# Side-chain changes in a minibinder for a phosphohistidine phosphatase

Target, a phosphohistidine phosphatase from Youngiibacter: MEIILFRHGSAEEKSFEKSDRDRELTQEGKEKVREAARFVKHKIAAEDKIIIWSSPMVRAVQTAEILSEVLETDKATLHECIASGDFKEFSKELKEETSGVLIAAGHAPSLDEWCECMTGTLVKLDKSGAALIHVESLKSLKGKLVWVLGKNGLKEL

Starting binder, 63 residues: QGRYMTPEEQEAILAKLASEFKNPEEAAAISEVSIKDYDLGEYDPEMLERYLRYRARLILAAQ

The site on the target combined a basic patch (Arg7, Arg23, Lys127), a loop running from Lys14 to Asp20, and a surface from Ala108 to Lys124 bearing both nonpolar and acidic side chains. The binder met the first with Asp37 and Asp39, the second with Tyr4 and Glu42, and the last with its third helix.

All structures and outcomes described here were computed, and none was measured in an assay. Each round altered the best binder so far, called the reference, and was compared with it. Changes were carried forward only where stated.

## Round 1: Tyr38Val

Tyr38, in a binder loop, had no steady contact with the target. Tyr38Val was predicted to weaken binding. The variant could not be placed on the target with confidence. The contacts did not explain the loss, though tyrosine may have supported the loop's shape.

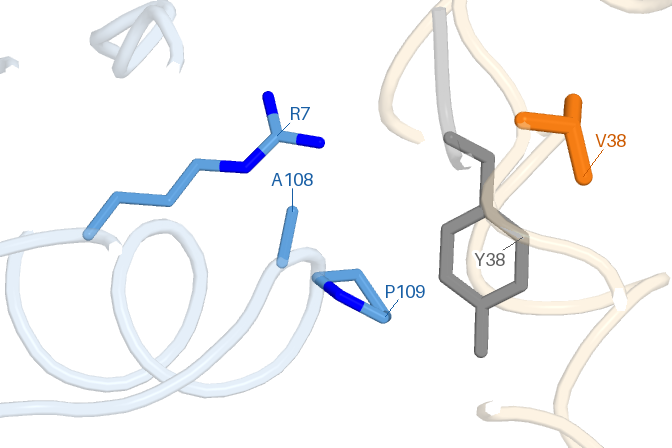
Tyr38Val overlaid on the reference pose near target Arg7, Ala108 and Pro109, with the old side chain gray, the new one orange and target residues blue. Each close-up shows one of several predicted models, with close polar atoms joined by dashes; the description keeps to bonds found in a majority of the models.

## Round 2: Gly41Thr + Glu42Tyr

In the same loop, Gly41 grazed target Lys14 and Asp20, and Glu42 lay against Asp20. There was reason to expect that Gly41Thr + Glu42Tyr made binding weaker. No reliable pose emerged. Added bulk may have crowded the loop, but neither change could be blamed alone.

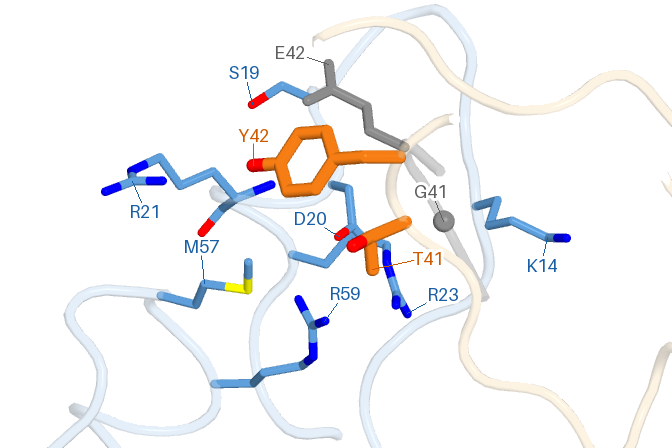
Gly41Thr + Glu42Tyr overlaid on the reference pose near target Lys14, Asp20 and Arg23.

## Round 3: Tyr51Lys

Tyr51, on the binder's third helix, rested on target Ala108 and Pro109. Following Tyr51Lys, the modelled complex was far less stable, and its arrangement was uncertain. A flexible, charged chain was probably a poor substitute for a flat ring over these nonpolar residues.

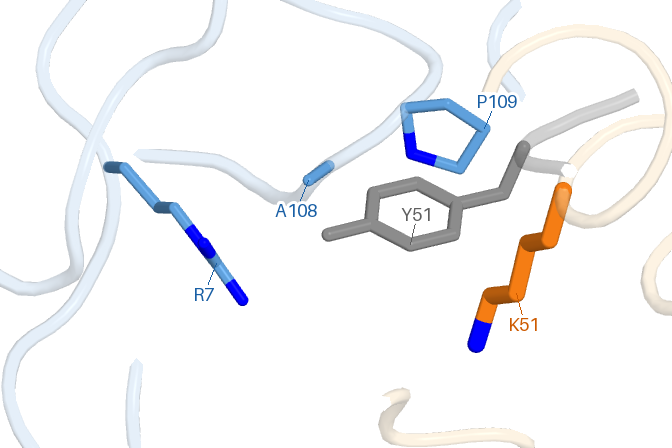
Tyr51Lys beside target Arg7, Ala108 and Pro109.

## Round 4: Leu58Val

The binder was altered by Leu58Val, at a third-helix position that touched target Leu122, Val123 and Lys124. Its predicted grip was thereby loosened, and no dependable pose was found. Valine, shorter and less suited to a helix, may have failed to reach this patch.

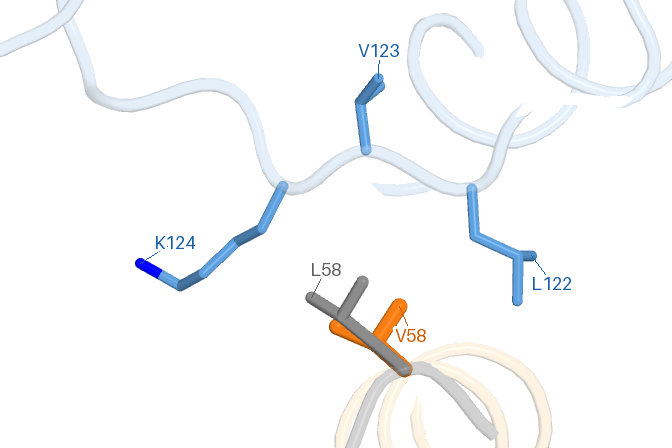
Leu58Val beside target Leu122, Val123 and Lys124.

## Round 5: Arg50Glu

From the third helix, Arg50 made a hydrogen bond to target Ser110 and a salt bridge with Glu113. Introducing Arg50Glu greatly lowered the binder's predicted affinity. The variant's position was unresolved, but reversing the charge presumably turned attraction to Glu113 into repulsion.

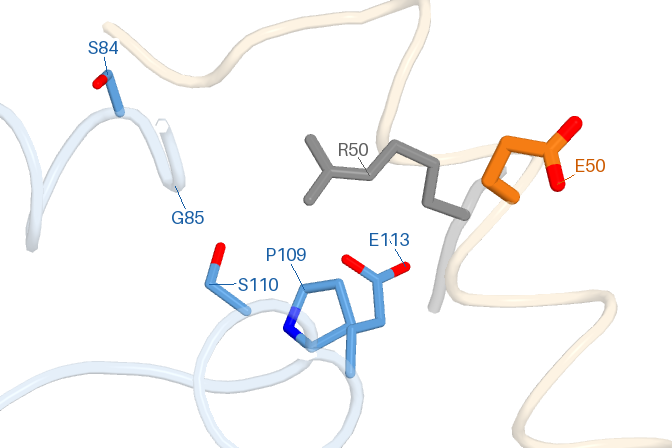
Arg50Glu overlaid on the reference pose near target Ser84, Ser110 and Glu113.

## Round 6: Ile13Val + Leu14Arg

Ile13 and Leu14, in the binder's first helix, made no lasting contact with the target. For the Ile13Val + Leu14Arg variant, the interface was predicted to bind better, and it became the reference. The new residues also stayed clear of the target, so contacts offered no explanation.

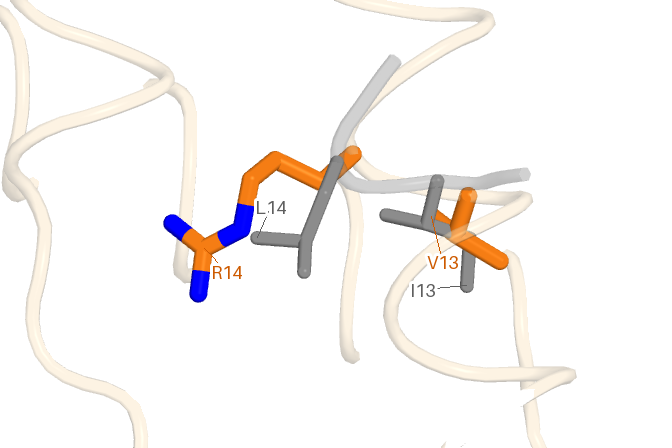
Ile13Val + Leu14Arg, with no target residue near enough to draw.

## Round 7: Leu40Gln

Leu40, in a binder loop, only brushed target Lys14, Asp20 and Arg59. Leu40Gln had essentially no effect on predicted binding and was not kept. Gln40 lay against target His107 and hydrogen-bonded to the backbone of Ala108, while its own backbone bonded to Lys14. Binder Tyr4 also gained contact with target Ser15. The cost of stripping water from the amide may have offset these gains.

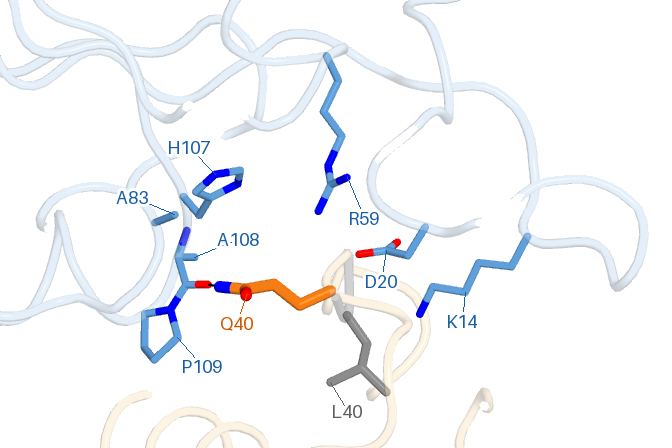
Leu40Gln among target Lys14, Arg59, His107 and Ala108.

## Round 8: Phe21Glu

The binder's Phe21 sat in a loop with no steady target contact. There was reason to expect that Phe21Glu made binding stronger, and the change was carried forward. The glutamate did not engage the target either, so any benefit was presumably indirect.

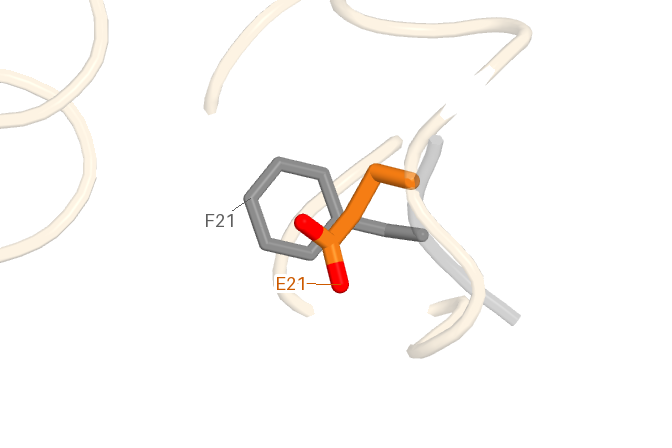
Phe21Glu, with no target residue within drawing range.

## Round 9: Gln1Glu + Arg50Lys

The binder's terminal Gln1 had no regular partner, whereas Arg50 bonded to target Ser110 and both touched and paired with Glu113. Following Gln1Glu + Arg50Lys, the modelled complex was less stable. Glu1 remained unengaged, and Lys50 still touched Glu113 but formed neither the salt bridge nor the hydrogen bond. This suggested that arginine's broad guanidinium group mattered beyond its charge, although the change was not tested alone.

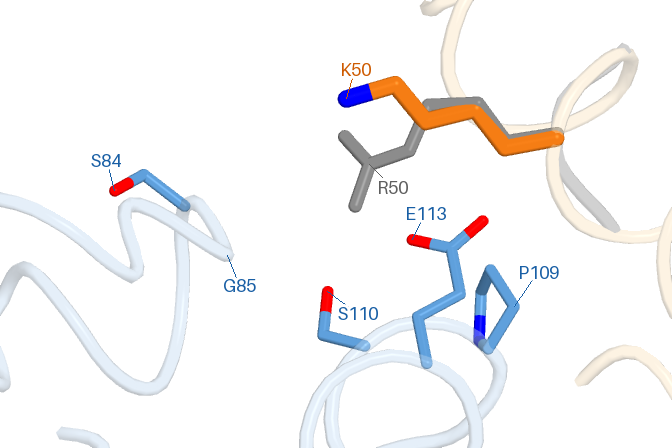
Arg50Lys near target Ser84, Ser110 and Glu113.

## Round 10: Tyr38Phe

The binder was altered by Tyr38Phe, at a loop residue that now just reached target Lys14. Its predicted grip was thereby greatly loosened. Yet the backbone of Phe38 bonded to Lys14, and binder Met47 and Arg50 gained contacts with target Ser84. These contacts did not account for the loss. Phenylalanine and valine both lack tyrosine's hydroxyl, which may have had a structural role.

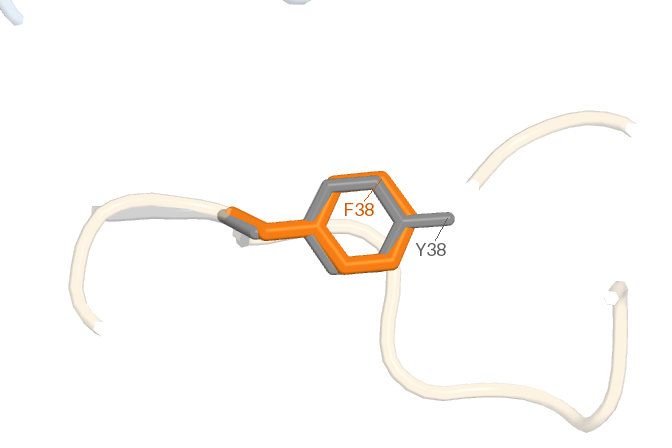
Tyr38Phe, with no target residue close enough to show.

## Round 11: Tyr4Leu + Gly41Asp

Tyr4, in the binder's opening loop, lay along target Lys14, Ser15, Ser19 and Asp20 and hydrogen-bonded to the backbone of Ser15, Lys18 and Asp20. The backbone of binder Gly41 also bonded to Asp20. Introducing Tyr4Leu + Gly41Asp sharply lowered predicted affinity.

Leu4 touched only Asp20. Asp41 kept the backbone bond and gained salt bridges with target Lys14 and Arg23, but brought its negative charge close to Asp20, with which binder Glu42 lost contact. The lost tyrosine network and the charge repulsion may each have outweighed the new bridges.

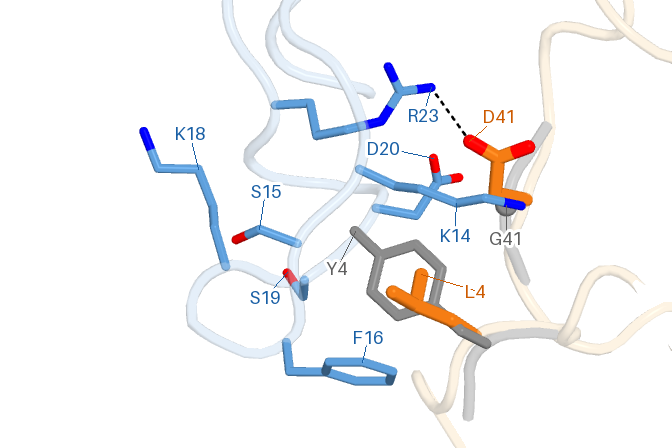
Tyr4Leu + Gly41Asp beside target Lys14, Ser15, Asp20 and Arg23.

## Round 12: Glu42Arg + Tyr54Arg

Binder Glu42 leaned on target Asp20. Tyr54, on the third helix, contacted target Asp112, Glu113, Glu116, Leu122 and Val123, hydrogen-bonding to the backbone of Asp112 and Val123. For the Glu42Arg + Tyr54Arg variant, the interface was predicted to bind far worse, with no trustworthy pose. Nearby acids might have suited arginine, but the fit of the tyrosine ring plausibly mattered more. The two effects were not separated.

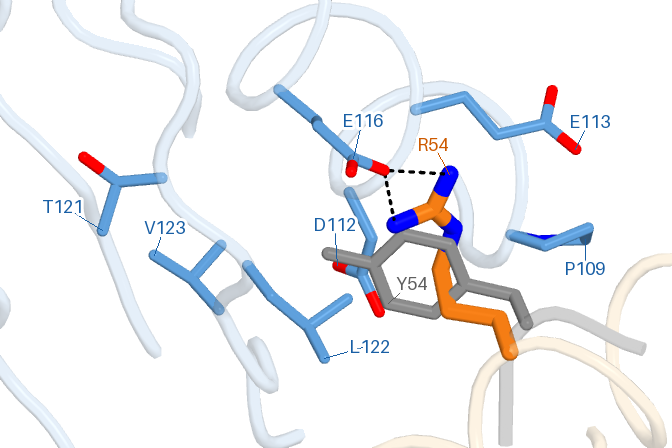
Tyr54Arg among target Asp112, Glu113, Glu116, Leu122 and Val123.

## Round 13: Leu40Ile + Arg57Ile

In this reference, Leu40 rested against target Met57 and His107. The binder's Arg57, on the third helix, paired with target Glu116 and touched Leu122. Leu40Ile + Arg57Ile was predicted to weaken binding severely. Ile40 made only glancing contacts, Ile57 kept Leu122 but lost the salt bridge, and binder Tyr54 no longer lay against Glu116. Either the altered branching at position 40 or the missing charge could have been responsible.

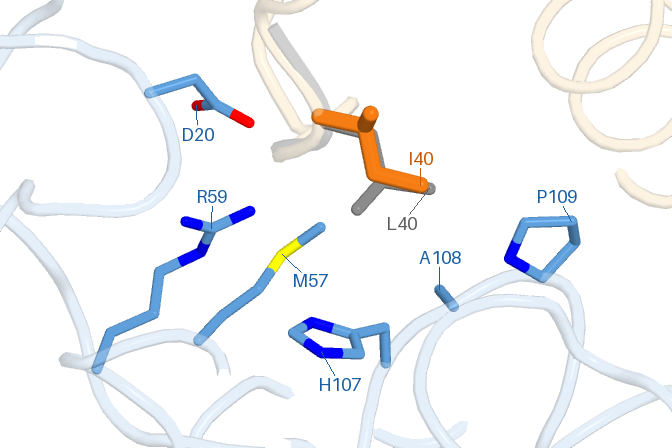
Leu40Ile near target Met57, Arg59 and His107.

## Round 14: Leu40Phe

Leu40, against target Met57 and His107, was next changed alone. There was reason to expect that Leu40Phe made binding stronger, and this variant became the reference. Phe40 kept both contacts and added a bond from its backbone to target Lys14. Binder Asp39 exchanged salt bridges with target Arg23 and Arg59 for one with Arg7, left Lys127, and gained contacts with His107 and Ala108. The ring probably filled this space better than leucine, without the polar penalty of glutamine.

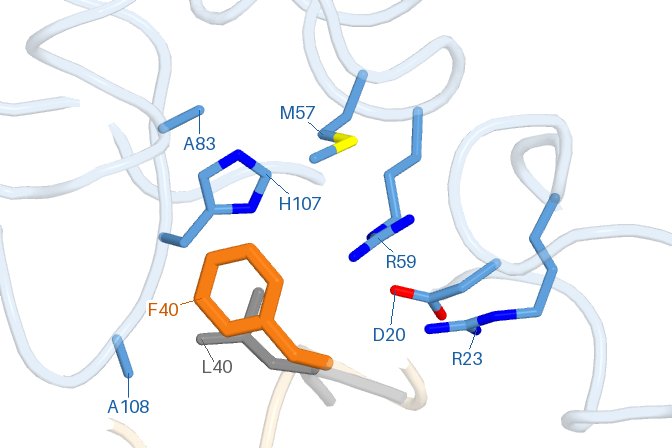
Leu40Phe among target Met57, Arg59, Ala83 and His107.

## Round 15: Arg50Met + Arg55His

Binder Arg50 still engaged target Ser110 and Glu113. Arg55, on the same helix, touched target Lys124 and lay near the like charges of that residue and Arg7. Following Arg50Met + Arg55His, the modelled complex was much less stable and had no well-defined geometry. Any relief of repulsion at position 55 may have been outweighed by losing Arg50's polar bonds, in keeping with the earlier rounds.

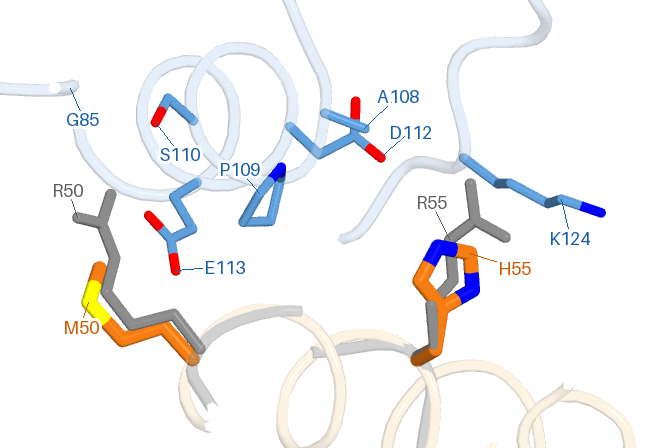
Arg50Met + Arg55His overlaid on the reference pose near target Ser110, Glu113 and Lys124.

## Round 16: Asp39Ser + Tyr51Glu

The binder was altered by Asp39Ser + Tyr51Glu. Asp39 had paired with target Arg7, touched His107, and hydrogen-bonded to His8, Ala108 and, through its own backbone, Arg23 and Arg59. Tyr51 had covered target Ala108 and Pro109. The predicted grip was greatly loosened, leaving the pose in doubt. Removing an acid from a basic pocket and placing one on a nonpolar patch could both have contributed.

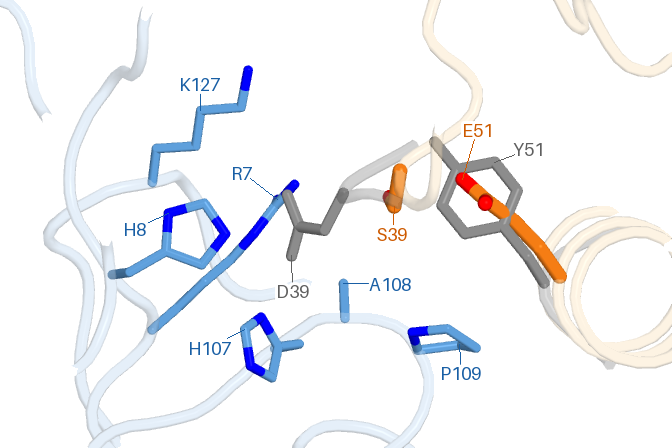
Asp39Ser + Tyr51Glu near target Arg7, His8, Ala108 and Pro109.

## Round 17: Ile35Leu + Lys36Asp

Ile35 and Lys36, in a binder loop, had no persistent target contacts. Introducing Ile35Leu + Lys36Asp raised predicted affinity, and both changes were kept. Neither new residue engaged the target, but binder Asp39 regained a salt bridge with target Lys127 and left His107 and Ala108. A more acidic loop may have suited the basic patch, although neither change was isolated.

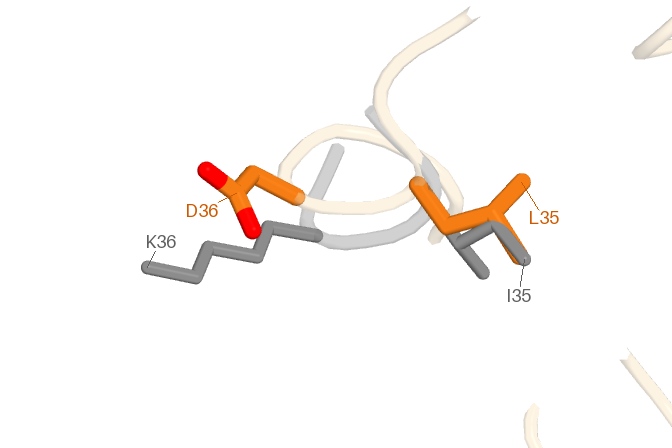
Ile35Leu + Lys36Asp, with no target residue near enough to draw.

## The final design

The best design overall carried Ile13Val + Leu14Arg + Phe21Glu + Ile35Leu + Lys36Asp + Leu40Phe. It was predicted to bind far better than the starting binder, with a confidently modelled interface.

Final binder: QGRYMTPEEQEAVRAKLASEEKNPEEAAAISEVSLDDYDFGEYDPEMLERYLRYRARLILAAQ

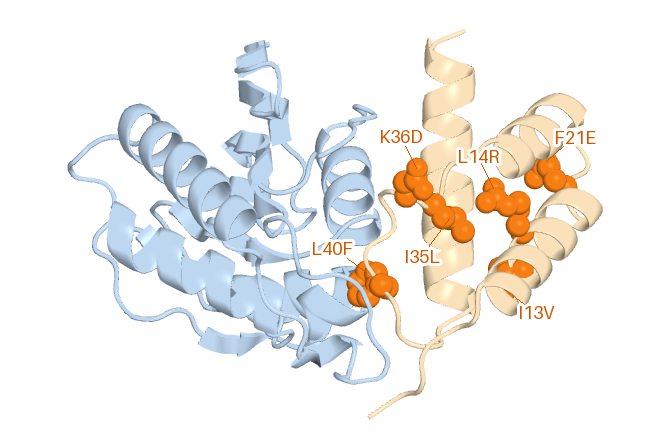
The final complex, with the target pale blue, the binder pale orange and side chains that differ from the start as orange spheres.

## What the target asked of a binder

On the binder's third helix, the predictions favored Arg50 facing target Ser110 and Glu113, Tyr51 over Pro109, and Leu58 reaching Leu122 and Lys124. In the binder's loops, they favored aromatic Phe40 against target Met57 and His107, and tyrosine at position 38 despite its sparse contacts.

Paired changes gave less direct support to binder Tyr4 along the target's Lys14 to Asp20 loop, acidic Asp39 in the basic pocket, and small Gly41 beside Asp20. The same held for binder Tyr54 between target Asp112 and Val123, and Arg57 opposite Glu116.

The predictions argued against putting charge at binder position 51, shortening Leu58, or replacing Arg50 or the interface tyrosines, even with similar side chains. Apart from Phe40, the favored changes lay at positions without steady target contact, and added contacts alone were no guarantee of better predicted binding.